User: A tyrosine next to the target's C-terminus lies among several side chains of this 73-residue minibinder. What surrounds it? The target is a type II toxin-antitoxin system death-on-curing family toxin from Methanothrix sp., possibly just one domain.

Target sequence: MDKVHAMAFDLKKGIIIIIHEDLIRRGGEVSGIRDEGTIDYILDKINGADDVFEKAAWALYMSRLHPFYDGNKRTAFVLAAMILRIYRYWIGKQDEEEIHQLLHKISNSDHECDVEDIKRWLKKKSRRWWATVQRTLYDYS

Starting binder: DESLFEKLKDYVDKGFDKFYDSKKDRIEDYGISPKDSYKLAKLLFFDRLEDAVFESGNKELIRAFILIEFEEF

Structure prediction before any mutation:
Amino acid sequence: MDKVHAMAFDLKKGIIIIIHEDLIRRGGEVSGIRDEGTIDYILDKINGADDVFEKAAWALYMSRLHPFYDGNKRTAFVLAAMILRIYRYWIGKQDEEEIHQLLHKISNSDHECDVEDIKRWLKKKSRRWWATVQRTLYDYS
Amino acid sequence: DESLFEKLKDYVDKGFDKFYDSKKDRIEDYGISPKDSYKLAKLLFFDRLEDAVFESGNKELIRAFILIEFEEF
């Protein structure tokens, strides 16, 4: 079990920006930051959370705040997955369609969005890495 | 002869070295330490590769890849 309380996770803004830059397509996609203040807000929430699933939930919530001109959902997903993997959790490839549907709902400003609901979903779907590996080995046997 | 796992591992290691070399200067421009830059580049590389491997539908490749990914993280 990770000792979150003894070691603060300190996510840097540059990491989020680099993830976005890597994901954005060349040749006509608008790159860049639309609202840097929302990135600062998300960093504060992620770094202040003690619970890995809360950190990952805030990462997904970032897609709703729309910090970039394009690629907000993809950036949010990769950031959340990274946080989970640092703490040895993984959402299996078999569950990715559900997370994409969740991200569509999160990013839609016409819907209520509660970080606690996102956190609850992540807890339900995330597995320890070995369990995810075993499931994948079984499913692709 | 080399197993599929060993062949894939070698391919992944070489591909990652090239990917990291292509990204490290940009990542470090943000003041991210070399250790964190390496880790971030690895996460990005494996994210891309995972999509391609699973899209292939090749069960043997998928099984070998997931074991390599588990070993790396």

Advisor: Every structure and outcome here is computed, and none rests on a binding measurement. That tyrosine, target Y140, meets binder F54, K59, I62 and R63. The binder's third helix continues along target L137, V133, W129 and W90. Its first two helices cover a hydrophobic patch around target I18, with salt bridges to target E21, D22, R85 and K93.

User: What is the expected binding outcome of K23→S in the binder?

Advisor: Predicted binding is essentially unchanged. K23, in the first helix, forms a salt bridge with target D22, whereas serine finds no lasting partner. Binder D47 and D51 pick up bridges to target R74, which may compensate. The binder keeps K23.

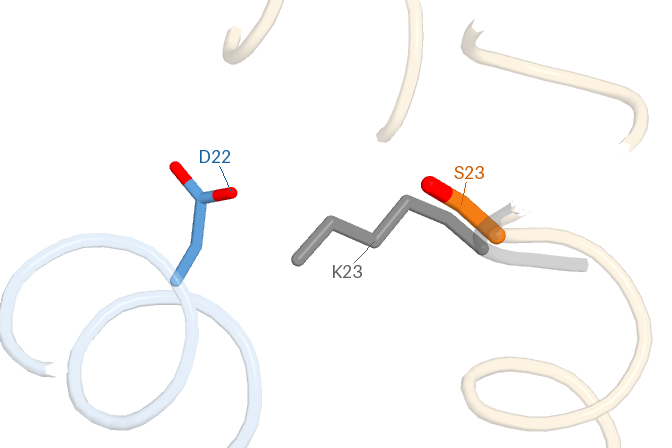
K23→S beside target D22, with the old side chain gray, the new one orange and target residues blue. The close-ups each come from a single predicted structure, whose polar contacts are dashed; the text follows the consensus of the predictions, so the two can differ.

User: If we make L44→F, do we lose affinity?

Advisor: Yes, predicted affinity falls. L44, in the second helix, rests against target I19 and D22. Phenylalanine contacts I18 and I19 instead, while binder L40 loses both of those isoleucines. The bulkier ring seems to crowd out its neighbor, so leucine stays.

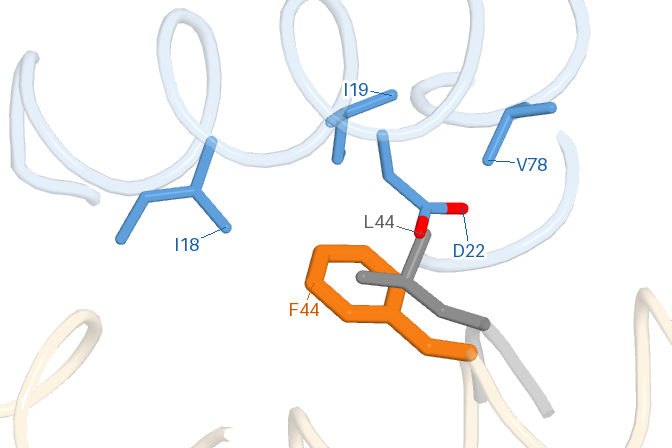
L44→F with target I18, I19, D22 and V78.

User: Would you expect F70→Q to loosen this binder's hold on the target?

Advisor: Yes, it loosens in the prediction. F70, in the third helix, lies against target W129, W130 and V133, which glutamine only grazes. A polar amide is probably a poor match for this nonpolar surface. Binder F54 and I66 also lose some packing, and the mutation is dropped.

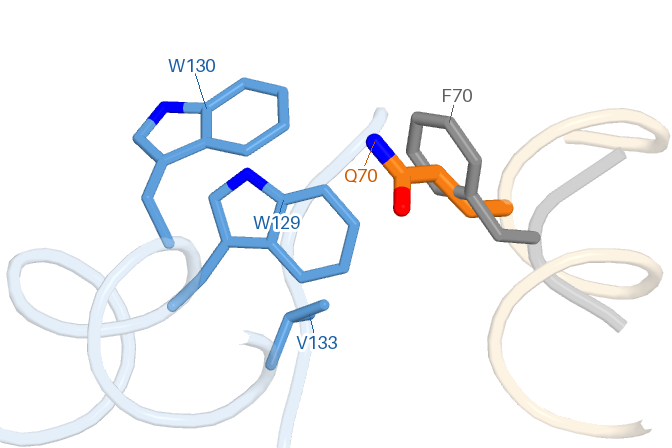
F70→Q with target W129, W130 and V133.

User: What should we expect from E50→G?

Advisor: Binding is predicted to diminish. E50 pairs with target R85 and leans on target K93. Glycine gives up the bridge and hardly reaches K93. It may also destabilize the second helix, so the lost charge need not be the whole explanation. E50 remains.

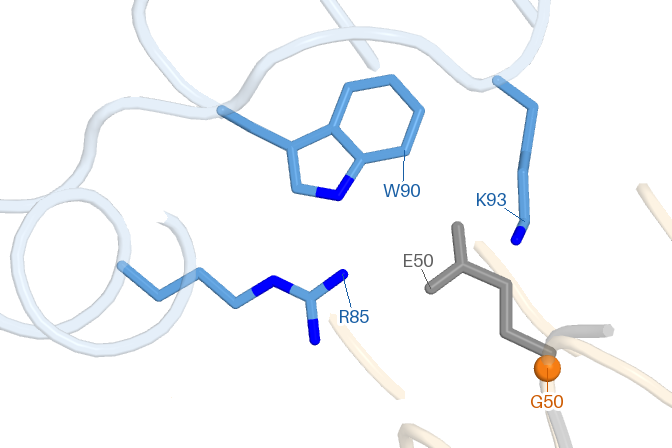
E50→G with target R85, W90 and K93.

User: Does R63→K cost us affinity?

Advisor: No, computed affinity is kept. In the third helix, R63 lies along target L137 and Y140 and hydrogen-bonds to the Y140 backbone. Lysine loses the hydrogen bond but preserves the packing, suggesting that a long, positive side chain is enough. With no gain, the starting sequence is still the best design so far.

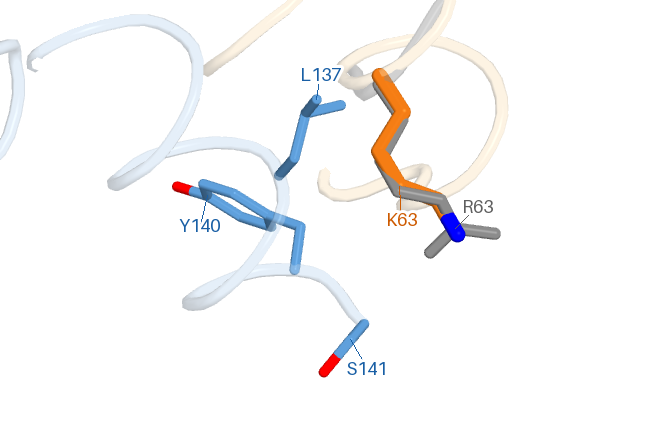
R63→K with target L137, Y140 and S141.

User: Would R63→E/E69→Q loosen the hold?

Advisor: Yes, the modelled hold is far weaker. Glutamate at 63 keeps target L137 but loses Y140, which binder F54 also lets go. Along the same helix, glutamine at 69 retains target W90 and adds W129, but forfeits the salt bridge to R85. A negative charge near the target's C-terminus could be unfavorable, though this candidate cannot separate the two effects. Neither mutation is kept.

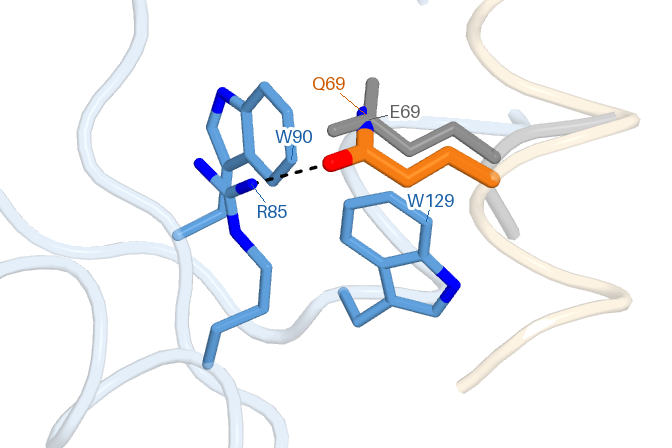
E69→Q with target R85, W90 and W129.

User: What is the expected outcome of L43→F?

Advisor: Binding is predicted to improve. L43, in the second helix, touches target M82 and R85. Phenylalanine keeps both and extends to V78 and A81, apparently filling hydrophobic space that leucine leaves open. Although binder L40 slips off target I19, this candidate becomes the best design so far.

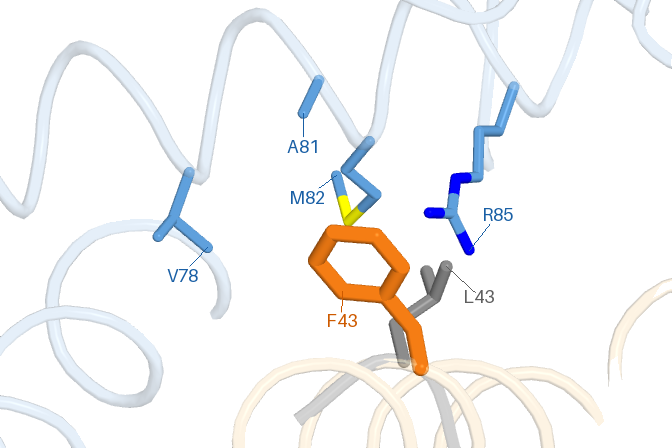
L43→F with target V78, A81, M82 and R85.

User: If we add Y30→Q/K39→F, do we lose affinity?

Advisor: No, we are predicted to gain it. In the first helix, glutamine keeps the tyrosine's contacts with target G14 and I18 but loses I17. In the second, K39 has no consistent partner, while phenylalanine settles against target M7, M82 and I86. Binder L40 regains target I19, and binder F73 reaches target R85 as E50 loses its bridge there. New hydrophobic burial is a plausible reason for the gain, but neither mutation is tested alone. Both are carried forward.

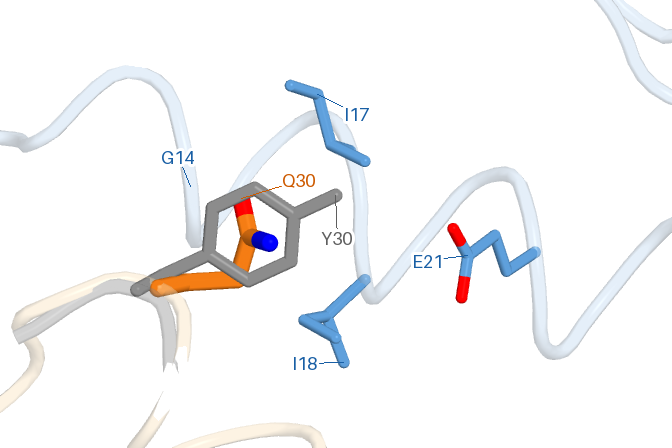
Y30→Q with target G14, I17, I18 and E21.

User: Would you expect R48→E to loosen the hold?

Advisor: No, it tightens it in the model. R48, in the second helix, bridges to target D22 but also presses against the like-charged target R26. Glutamate reverses this, pairing with target R25 and R26 while sitting near D22. The arginines appear to outweigh the aspartate, and E48 joins the best design so far.

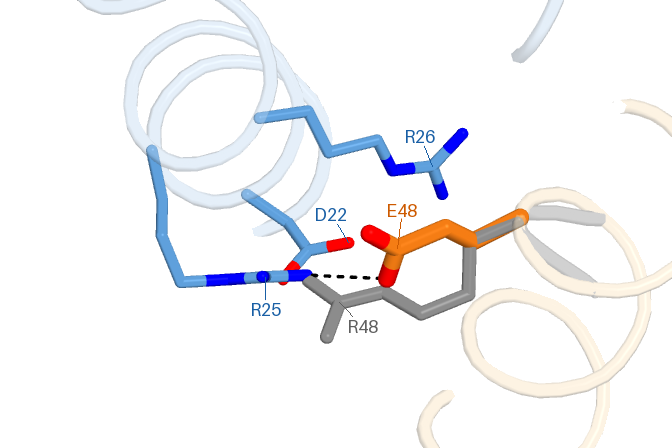
R48→E with target D22, R25 and R26.

User: What do the predictions say about E69→M?

Advisor: Computed binding stays about the same. Methionine gives up the bridge to target R85, stays on W90 and adds W129. Binder E50 resumes pairing with R85, which may cushion the loss. E69 stays, though its charge looks dispensable in this design.

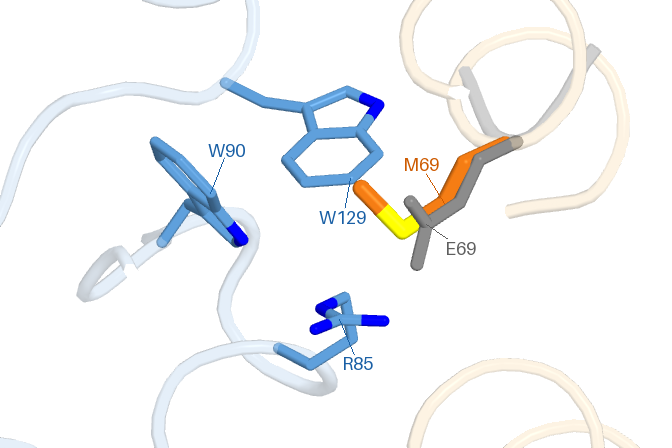
E69→M with target R85, W90 and W129.

User: Do we lose affinity with K18→E/F54→Y?

Advisor: No, it is expected to hold steady. Binder position 18, in the first helix, makes no persistent target contact with either charge. In the second helix, tyrosine retains the phenylalanine's contacts with target K93 and Y140 but loses T136. Neither mutation is adopted.

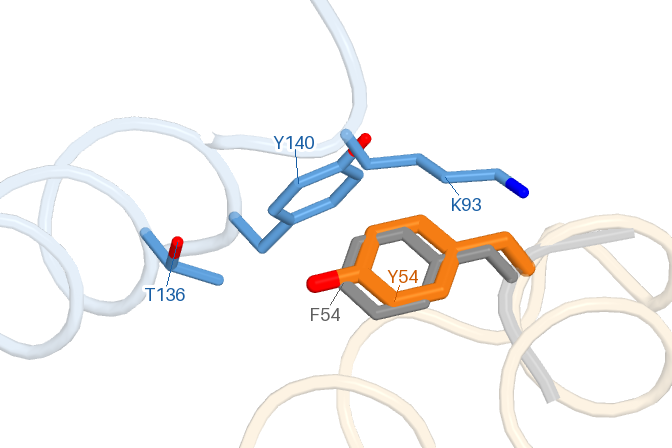
F54→Y with target K93, T136 and Y140.

User: Would F54→Y alone loosen the hold?

Advisor: No, the predicted hold is unchanged. Again the ring keeps target K93 and Y140 and leaves T136. The hydroxyl seems tolerated without adding anything, and the similar result suggests that K18→E has little effect. F54 is retained.

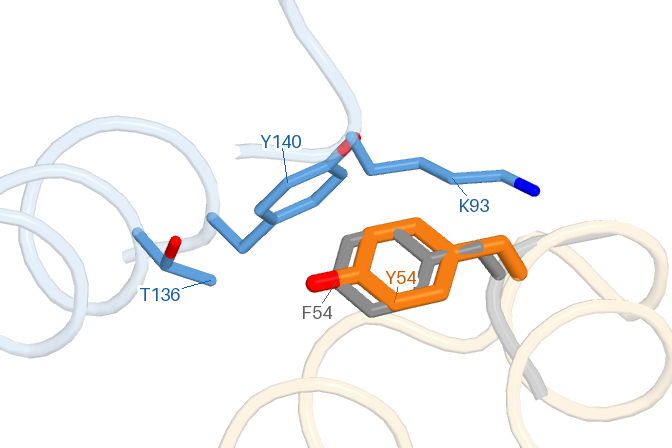
F54→Y alone, with target K93, T136 and Y140.

User: What is the expected outcome of D51→Q?

Advisor: Predicted binding is much the same. D51, in the second helix, pairs with target K93 but lies close to the negative target E96. Glutamine only brushes K93. Removing an attraction and a repulsion together may roughly cancel out, and D51 stays.

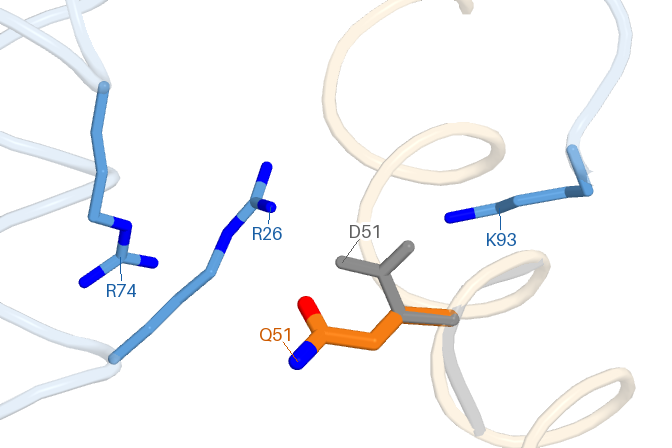
D51→Q with target R26, R74 and K93.

User: If we make F70→V, does affinity fall?

Advisor: No, modelled affinity is kept. Valine leaves target W130, but holds W129 and V133 and adds W90. Set beside the glutamine result, this suggests that nonpolar character matters more than a ring, although the two mutations are made in different backgrounds. The binder keeps F70.

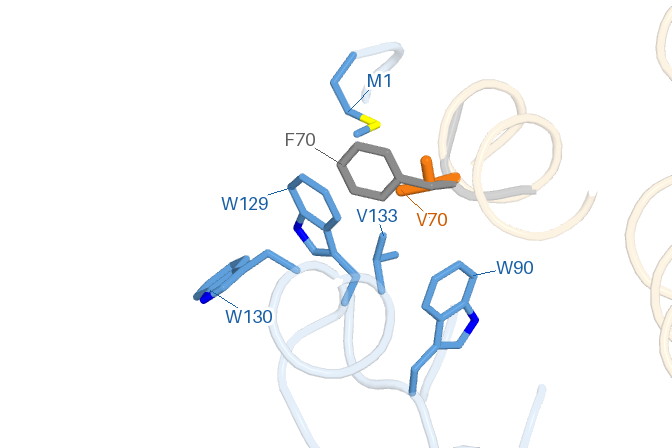
F70→V with target M1, W90, W129, W130 and V133.

User: Would R26→A in the binder loosen its hold?

Advisor: No, the computed hold is about the same. This first-helix arginine lies on target I18 and bridges to E21. Alanine loses the bridge and scarcely meets I18, and binder D36 and F39 leave target M7. The contacts do not explain why these losses cost so little. Binder R26 remains.

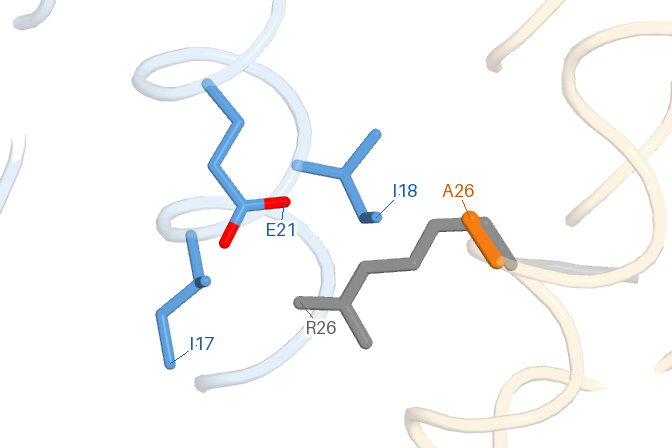
Binder R26→A with target I17, I18 and E21.

User: What should we expect from K59→F?

Advisor: Binding is expected to stay about level. In the third helix, both lysine and phenylalanine rest on target Y140, and the ring finds no further partner. Lysine's hydrocarbon stretch may already supply the useful contact, so K59 stays.

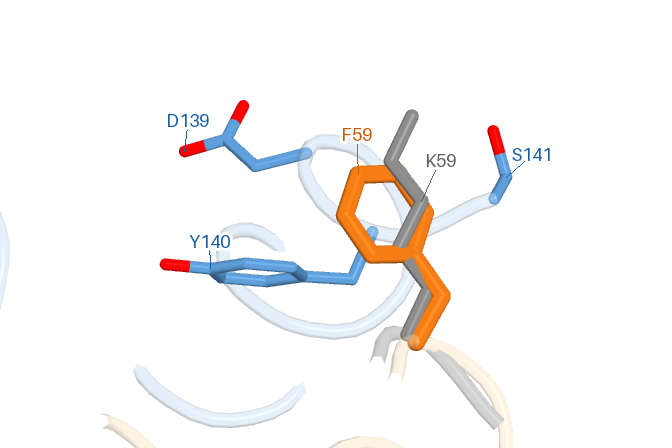
K59→F with target D139, Y140 and S141.

User: Which design comes out best overall?

Advisor: The one carrying Y30→Q/K39→F/L43→F/R48→E. It is predicted to bind far better than the starting binder, with a confidently modelled interface.

Final binder: DESLFEKLKDYVDKGFDKFYDSKKDRIEDQGISPKDSYFLAKFLFFDELEDAVFESGNKELIRAFILIEFEEF

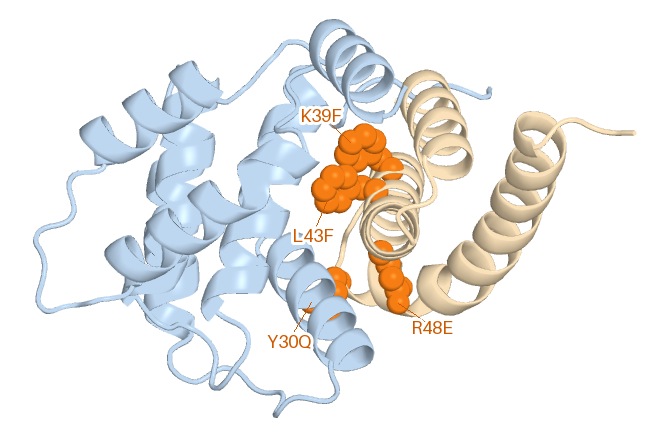
The final complex, with the target pale blue, the binder pale orange and the side chains that differ from the start shown as orange spheres.

User: What does this target want from a binder?

Advisor: The predictions favor hydrophobic packing from the second helix, with size matched to each position. Binder F43 covers target V78, A81, M82 and R85. Binder F39 reaches target M7, M82 and I86, though its benefit is seen only together with Q30. Binder L40 and L44 cover the patch around target I19, where position 44 does better with leucine than phenylalanine. The predictions also favor an acid at binder 48, facing target R25 and R26.

On the other side of the site, the models favor an aromatic ring at binder 54 and arginine or lysine at 63, both against target Y140. Binder I62, I66 and L67 line the same nonpolar stretch, but are never varied. Position 70 suits phenylalanine or valine against target W129 and V133. The salt bridges from binder 23, 26, 51 and 69 each appear expendable on their own.

The predictions argue against phenylalanine at binder 44, glycine at 50, glutamine at 70 and, most strongly, glutamate at 63 combined with glutamine at 69.